Q: The target is a glyoxalase from a Candidatus Rokubacteria bacterium: MASTSPFHLAFTVRDIGETRAFFGGLLGCAEGFVSDTRVDFDFFGNHLVAHVRRDTAPVAGNIQTDEQRIPLPHFGVILDLAAWETLAERLRGQGTKFLLEPRVRGKGAHEQAVMFLTDPSGNTFEFKGLKDPTPAQLLARR

The starting nanobody, numbered sequentially, is: EVQLVESGGGVVQPGGSLRLSCVASRIIVSLVIMAWYRQTPGNQRDWLATIFNNGNTVYADSVKGRFTVSRDNAKNTVYLQMNSLRPEDTALYYCRDFLGDYWGQGTLVTVSS

Predicted complex (target, then binder):
Amino acid sequence: MASTSPFHLAFTVRDIGETRAFFGGLLGCAEGFVSDTRVDFDFFGNHLVAHVRRDTAPVAGNIQTDEQRIPLPHFGVILDLAAWETLAERLRGQGTKFLLEPRVRGKGAHEQAVMFLTDPSGNTFEFKGLKDPTPAQLLARR
Amino acid sequence: EVQLVESGGGVVQPGGSLRLSCVASRIIVSLVIMAWYRQTPGNQRDWLATIFNNGNTVYADSVKGRFTVSRDNAKNTVYLQMNSLRPEDTALYYCRDFLGDYWGQGTLVTVSS
Repeated sequence: MASTSPFHLAFTVRDIGETRAFFGGLLGCAEGFVSDTRVDFDFFGNHLVAHVRRDTAPVAGNIQTDEQRIPLPHFGVILDLAAWETLAERLRGQGTKFLLEPRVRGKGAHEQAVMFLTDPSGNTFEFKGLKDPTPAQLLARR
Repeated sequence: EVQLVESGGGVVQPGGSLRLSCVASRIIVSLVIMAWYRQTPGNQRDWLATIFNNGNTVYADSVKGRFTVSRDNAKNTVYLQMNSLRPEDTALYYCRDFLGDYWGQGTLVTVSS
């Protein structure tokens, strides 16, 4: 398998402290640099940087899925299915309010797990679970 | 409709203590993540502390070691114990369903020298 380069995302949040409670406290992400206006996270091996804008609001765009309208853009990670299941179980046990409750669709090689969360600032995050989430397999799913 | 009612605010001298209460209705505090915030005039609300369903807690650096969040499930109430109060802790204090839209009306804490 070709090595993966970490994805980098910078995004806005309303408050650094509540953002740390969400990504660090709830999701378990390790922190990097922290200041009054910025926090860096190790987001499942990727680099997320939250910057404070006090007027941050939920995104206006969306897309219709089979289940509901989901904000667009949204961001996330694709996990192997076992890791996704472990995260989903932990999040349910923590009292998490999901945008889309954890669910699994399809069978065999097409099995796909999904859940959506909204952070305290209105950013939407998707956690997708696949049995073998390689780039080749992702591109073959149609 | 969900209601969150804060109480326990008042005037206290620096170094003093107060315990704030947040009584919830139409939401069960043990089934959601609850949080405390405060607001000073001219500023947005600042996050202070979160209590997760499993009882784990996290705190803002400015209050860690001085404030403690707790919950009484039988009374459907969340508490904020505030110790070693300072003049900069003067604010309107709110509780919130951390990932939801529900806020309380706030309770005023004044720390005056």

A: All structures and binding outcomes here are computed predictions, and none has been measured.

Q: What happens with Ile33→Leu in the nanobody's CDR1 and Asn53→Leu in CDR2?

A: The variant is less likely to bind, by the model. Leu33 keeps isoleucine's contact with target Leu26 but loses target Gly95. Leu53 still lies against target Gln94 and Gly95, without the hydrogen bonds that Asn53 makes to the target's Gly93 and Gln94 backbone. Either mutation could be responsible, so the starting design remains the parent.

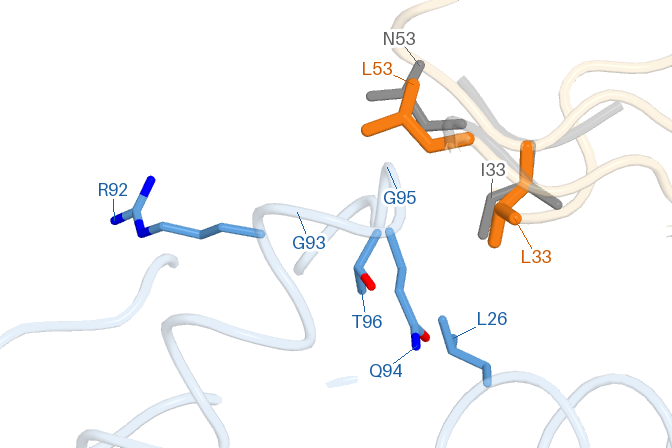
Asn53→Leu and Ile33→Leu near target Leu26, Gly93, Gln94 and Gly95, with old side chains gray, new ones orange and target residues blue. Throughout, dashed lines are the polar contacts of just the one model drawn; the text follows the consensus of the predictions, so the two can differ.

Q: And Leu31→Phe in CDR1 with Thr50→Glu in CDR2?

A: The model makes binding far less likely and finds no reliable placement for the nanobody. In the parent, Leu31 only grazes target Gly95, and Thr50 target Ala21. Such light contacts explain little, though glutamate might be unwelcome near a helix that carries the target's own Glu18.

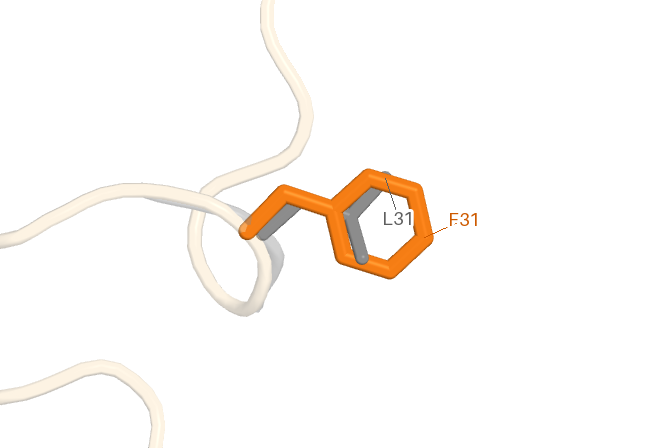
Leu31→Phe overlaid on the parent's pose, with no target residue close enough to draw.

Q: What about Asn53→Gly alone?

A: This variant is more likely to bind, by the model, and becomes the parent. Gly53 gives up the hydrogen bond to target Gly93 but keeps the backbone-to-backbone bond with target Gln94, and the nanobody's Asn54 now rests against that glutamine. Removing the side chain may let CDR2 settle more comfortably at the end of the target's helix.

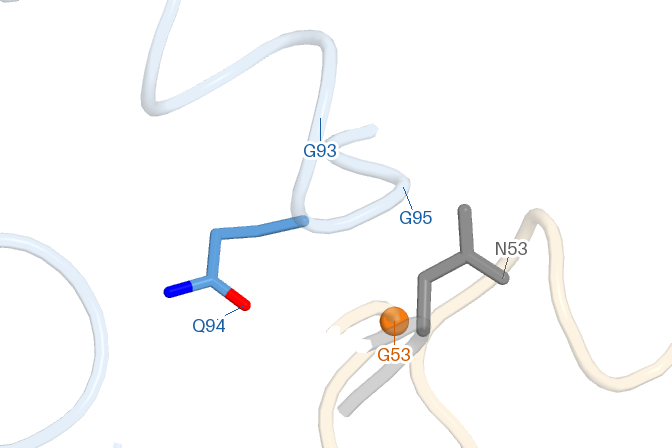
Asn53→Gly beside target Gly93, Gln94 and Gly95.

Q: How does that parent respond to Leu31→Arg and Phe52→Trp, plus Leu99→Asp and Asp101→Leu in CDR3?

A: Predicted binding becomes much less likely, with no trustworthy complex. The parent's Phe52 covers target Gly25 and Leu26, and Leu99 meets target Phe22 and Pro120, while positions 31 and 101 are peripheral. A charged aspartate on that nonpolar surface is a plausible cause, but these mutations cannot be separated.

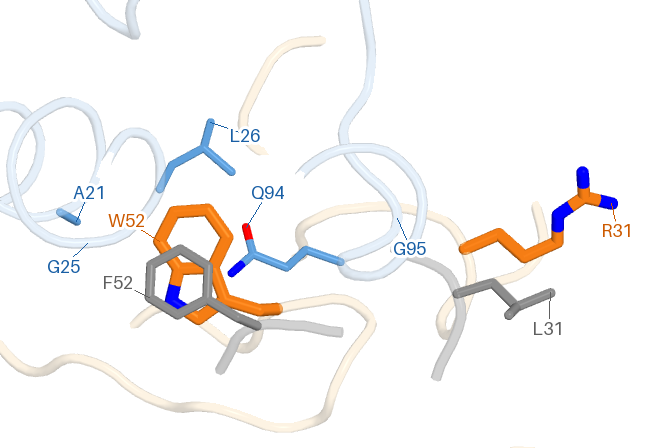
Phe52→Trp and Leu31→Arg near target Gly25, Leu26 and Gly95.

Q: What of Val32→Pro, Phe52→Met, Phe98→Asp and Gly100→Trp?

A: By the model, this one is far less likely to bind, and its position on the target is uncertain. Val32 and Gly100 hardly reach the target, but the parent's Phe98 lies against target Glu18 and Pro120. Aspartate there could repel the glutamate, and the ring that covers target Gly25 and Leu26 from position 52 is also gone.

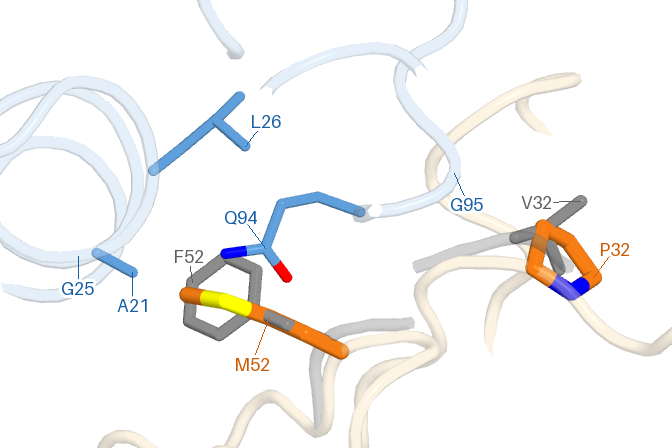
Phe52→Met and Val32→Pro overlaid on the parent's pose, near target Gly25, Leu26 and Gln94.

Q: Suppose the mutations are Ile33→Ala, Asn54→Asp, Leu99→Gly and Asp101→Asn?

A: The modelled chance of binding falls sharply, and no dependable pose emerges. Ile33 normally contacts target Leu26 and Gly95, and Leu99 target Phe22 and Pro120. Shortening both probably leaves this nonpolar patch poorly covered, although the new charge beside target Gln94 could also contribute.

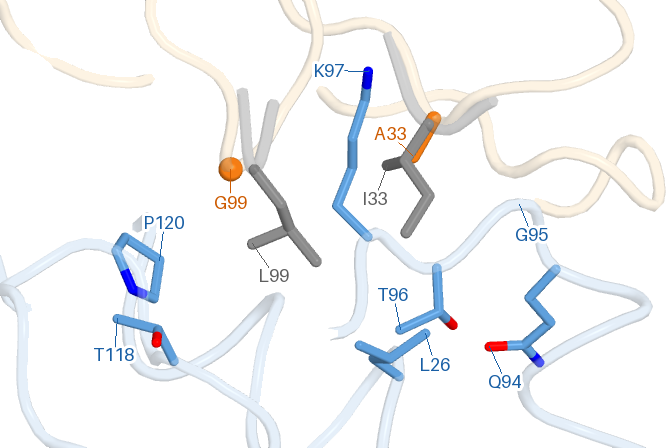
Ile33→Ala and Leu99→Gly near target Leu26, Gly95 and Pro120.

Q: And Ile33→Asn with Leu99→Gly?

A: The variant is much less likely to bind, and the model cannot place it reliably. Asparagine puts a polar amide where isoleucine meets target Leu26, while glycine has no side chain to offer target Phe22 and Pro120. Changing these two nonpolar residues is enough, though their separate shares are unknown.

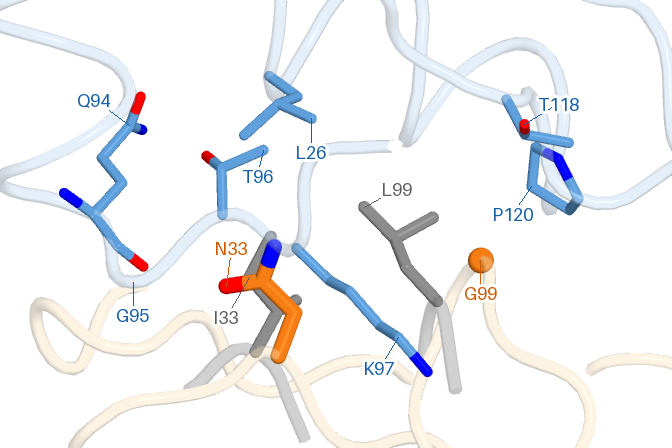
Ile33→Asn and Leu99→Gly near target Leu26, Gly95 and Pro120.

Q: What do Leu99→Tyr and Gly100→Ser do?

A: Binding is about as likely as before, by the model, so the parent stays. Tyr99 leaves target Phe22, keeps Pro120, reaches Lys97 and Asp119, and hydrogen-bonds to the target's Thr118 backbone. Ser100 only brushes target Arg14. In the nanobody, Tyr37 gains contact with target Glu18 and Phe98's backbone bonds to target Arg14, but Asp46 loses its salt bridge to target Arg54. Gains and losses seem to cancel.

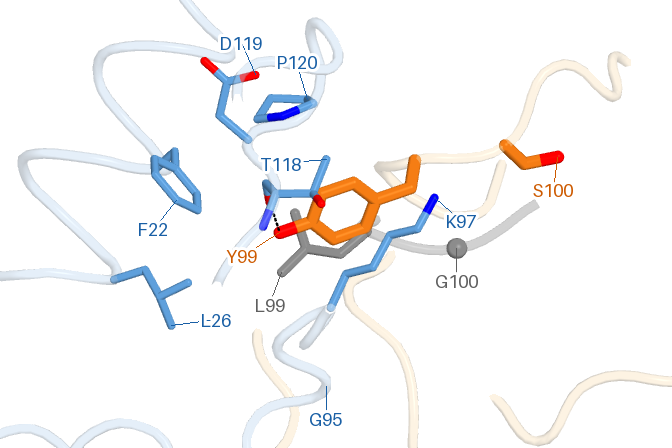
Leu99→Tyr and Gly100→Ser near target Phe22, Lys97, Thr118, Asp119 and Pro120.

Q: How about Phe98→Tyr with Leu99→Ile?

A: These make binding far less likely, by the model, and leave the pose unresolved. Both look conservative, but the original residues together meet target Glu18, Phe22 and Pro120. An added hydroxyl or a branch nearer the backbone might spoil that fit; the contacts do not say which.

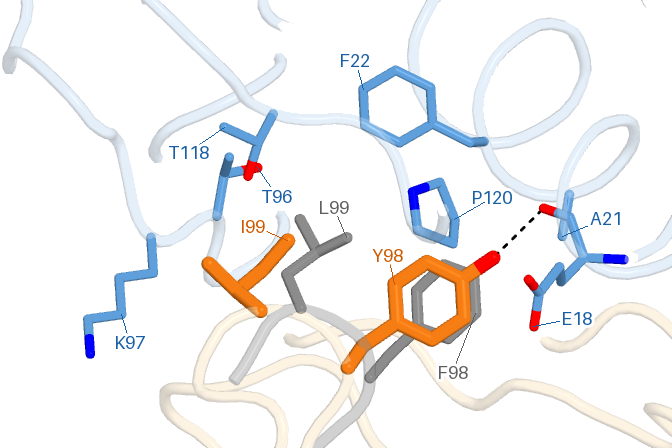
Leu99→Ile and Phe98→Tyr near target Glu18, Phe22 and Pro120.

Q: What does Phe52→Pro do by itself?

A: The variant is far less likely to bind, by the model. Phenylalanine's contacts with target Gly25 and Leu26 disappear, and proline merely skims target Gln94. The nanobody's Asn54 and Val58 also lose their contacts with target Gln94 and Ala21, respectively, suggesting that proline both removes a useful ring and disturbs CDR2.

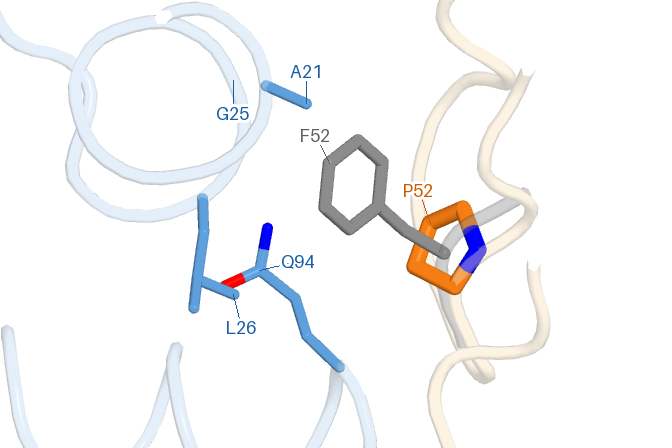
Phe52→Pro near target Ala21, Gly25, Leu26 and Gln94.

Q: And Arg96→Phe, at the base of CDR3?

A: Binding is much less likely in the prediction, which yields no credible pose. Arg96 forms a salt bridge with target Glu18 in the starting design but only just reaches it in this parent, so direct contact hardly explains the drop. Its charge may still complement the glutamate, or it may support CDR3's shape.

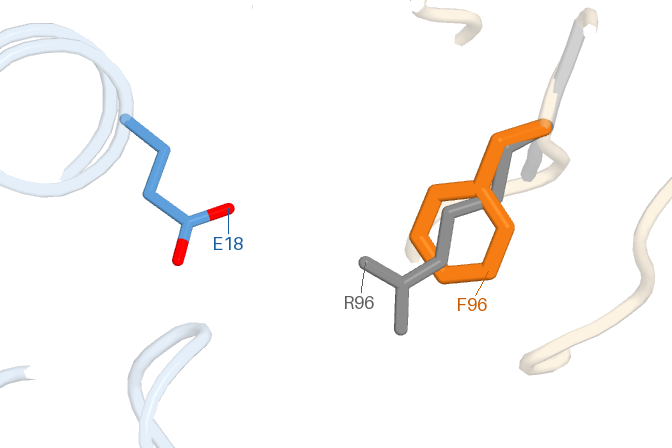
Arg96→Phe overlaid on the parent's pose, beside target Glu18.

Q: What if Ile33→Arg accompanies Leu99→Tyr?

A: The model rates this far less likely to bind and settles on no firm arrangement. Tyr99 is tolerated alongside Ser100, so suspicion falls mainly on Arg33. It puts a long, charged side chain where compact isoleucine meets target Leu26 and Gly95.

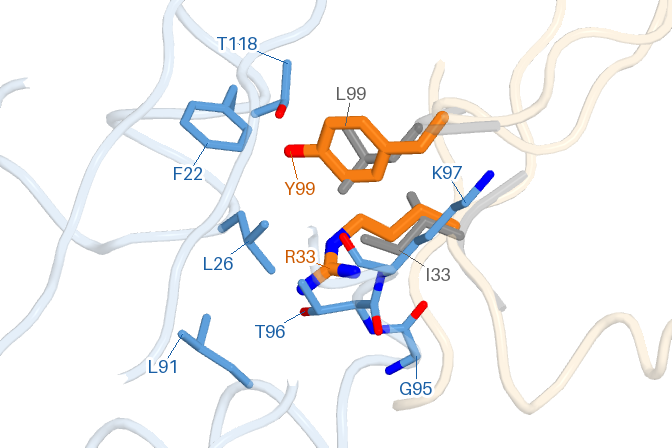
Leu99→Tyr and Ile33→Arg overlaid on the parent's pose, near target Phe22, Leu26 and Gly95.

Q: What comes of Leu31→Gln, Phe52→Ser, Asn54→Leu and Gly100→Thr?

A: The predicted likelihood of binding drops steeply, and the placement is unreliable. Serine is probably too small to cover target Gly25 and Leu26 as Phe52 does, and leucine changes the polar residue beside target Gln94. Positions 31 and 100 have little contact to lose, but no mutation is isolated.

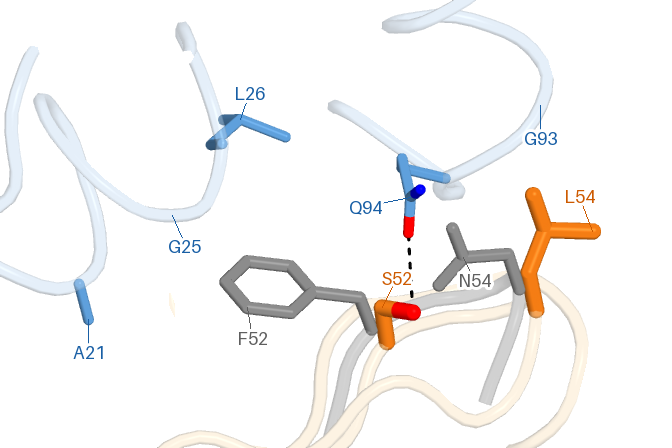
Phe52→Ser and Asn54→Leu near target Gly25, Leu26 and Gln94.

Q: And Ile33→Pro on its own?

A: By the model, binding is far less likely. Pro33 keeps the contact with target Gly95 but no longer reaches target Leu26. That points to the value of isoleucine's nonpolar reach, although proline also removes a backbone hydrogen-bond donor and may distort CDR1.

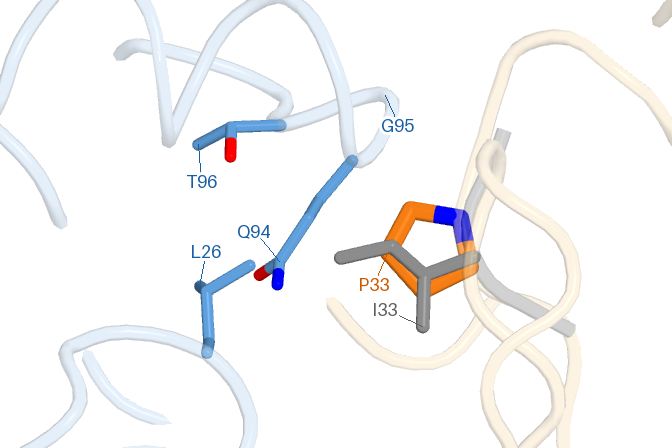
Ile33→Pro near target Leu26, Gly95 and Thr96.

Q: What about Val58→Phe in CDR2 with Leu99→Phe?

A: The variant is more likely to bind, by the model, and takes over as parent. Where valine touches only target Ala21, Phe58 spreads across target Arg20, Ala21 and Gly25. Phe99 keeps target Phe22 and trades Pro120 for Leu26, Thr96 and Lys97. The nanobody's Phe98 also gains target Phe22. Broader coverage seems to outweigh a lost salt bridge between its Asp46 and target Arg54, though neither mutation can take sole credit.

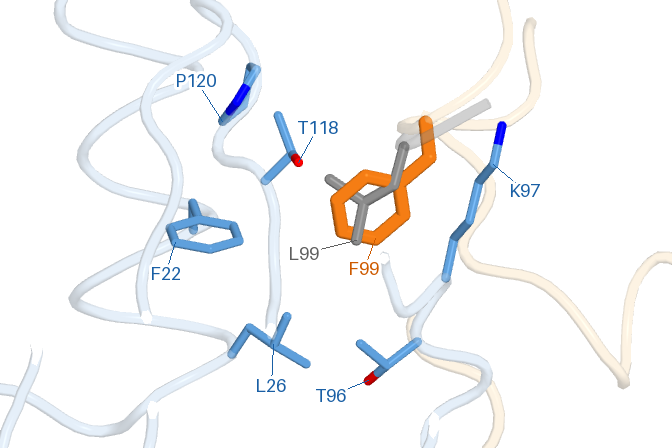
Leu99→Phe near target Phe22, Leu26, Thr96 and Lys97.

Q: How does this parent fare with Leu31→Ala, Phe52→Tyr, Phe98→Trp and Phe99→Leu?

A: The model finds it more likely to bind, and all four mutations carry forward. Tyr52 retains target Gly25 and Leu26 and adds a hydrogen bond to the target's Ala21 backbone. Trp98 retains target Glu18, Ala21, Phe22 and Pro120 and adds a hydrogen bond to Glu18. Both rings can donate a bond without giving up nonpolar contact, which may explain the gain. Leu99 returns to target Phe22 and Pro120, and Ala31 stays marginal.

In the framework, Gln44 gains hydrogen bonds to target Arg14 and Arg54. Asp46 regains its bridge to target Arg54 and is no longer close to the like charge of target Asp15, while Asp61 loses its bridge to target Arg20.

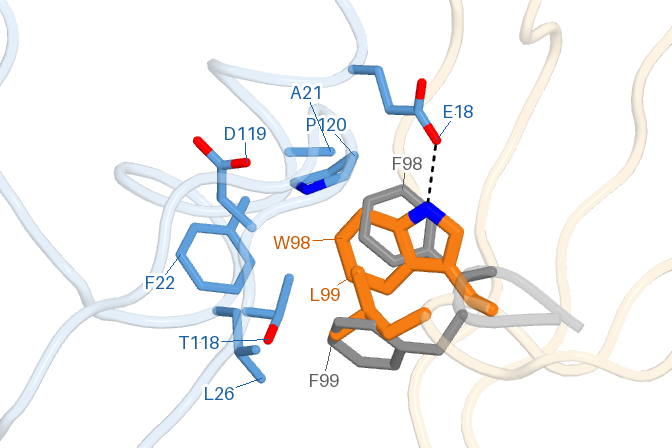
Phe98→Trp and Phe99→Leu near target Glu18, Ala21, Phe22 and Pro120.

Q: What follows from Ile33→Ala, Tyr52→Phe, Gly53→Asn and Phe58→Val?

A: This variant is less likely to bind, by the model, so the parent stands. Ala33 loses target Leu26 and Thr96 and only grazes Gln94 and Gly95. Phe52 keeps just target Leu26, and Val58 just target Ala21. Asn53 bonds to the target's Gly93 and Gln94 backbone, but the nanobody's Asn54 loses target Gln94 and its Gln44 loses target Arg14. Reduced coverage overall is the likely cost.

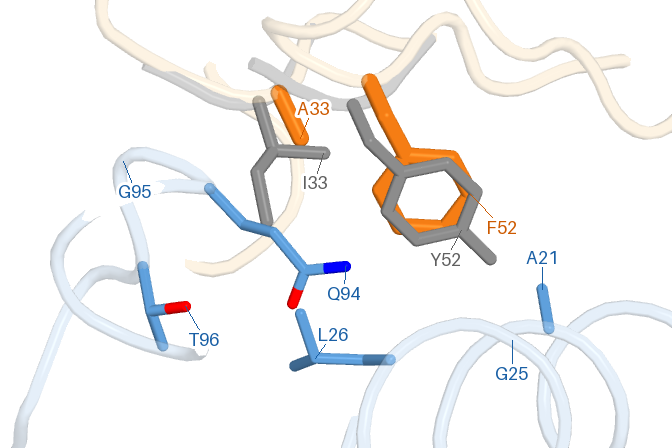
Tyr52→Phe and Ile33→Ala near target Ala21, Gly25, Leu26 and Gly95.

Q: And Tyr52→Asp, Gly53→Asp, Phe58→Tyr and Gly100→Tyr?

A: Binding becomes far less likely, by the model, with no convincing pose. The aspartates replace the ring over target Gly25 and Leu26 and the glycine bonded to target Gln94. Negative charges probably suit neither nonpolar surface nor backbone carbonyls. The effects of the new tyrosines cannot be separated from theirs.

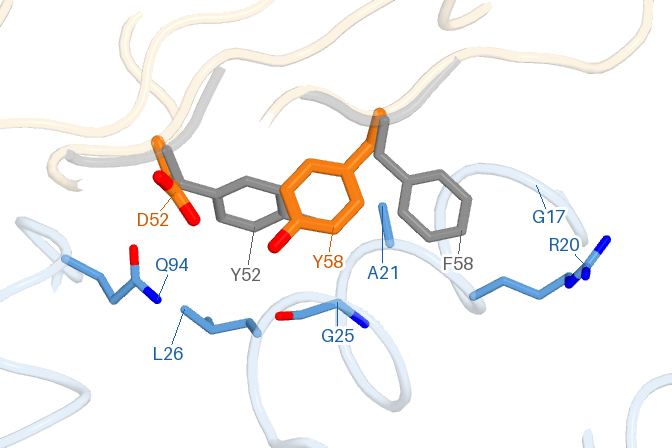
Phe58→Tyr and Tyr52→Asp overlaid on the parent's pose, near target Arg20, Ala21, Gly25 and Leu26.

Q: Which design is best overall?

A: The one carrying Leu31→Ala, Phe52→Tyr, Asn53→Gly, Val58→Phe and Phe98→Trp. By the model, it is far more likely to bind than the starting nanobody, and its interface is confidently predicted: EVQLVESGGGVVQPGGSLRLSCVASRIIVSAVIMAWYRQTPGNQRDWLATIYGNGNTFYADSVKGRFTVSRDNAKNTVYLQMNSLRPEDTALYYCRDWLGDYWGQGTLVTVSS

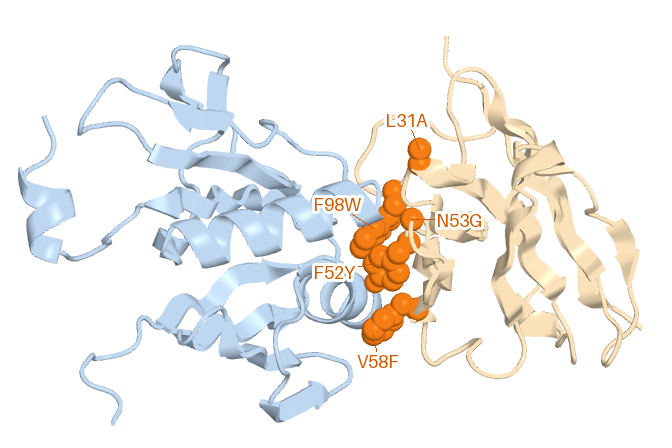
The whole final complex, with the target pale blue, the nanobody pale orange and side chains that differ from the start as orange spheres.

Q: What does this target want from a binder?

A: The predictions favor aromatic coverage of the target helix spanning Gly17 to Leu26, whose small Ala21 and Gly25 leave room for rings. The nanobody supplies Trp47, Tyr52, Phe58 and Trp98, with Tyr52 and Trp98 also donating hydrogen bonds, though these substitutions are only assessed in combinations. Ile33 suits target Leu26, and position 99 accepts leucine or an aromatic ring near target Phe22 and Pro120. Glycine is favored at 53, bonding through its backbone to target Gln94, and arginine is worth keeping at 96. In the framework, Tyr37 hydrogen-bonds to target Glu18, while Gln44 and Asp46 provide polar partners for target Arg54.

The predictions argue against proline at 33 or 52 and phenylalanine at 96. Less directly, they discourage small or charged side chains at 33, 52 and 99, and aspartate at 98 facing target Glu18.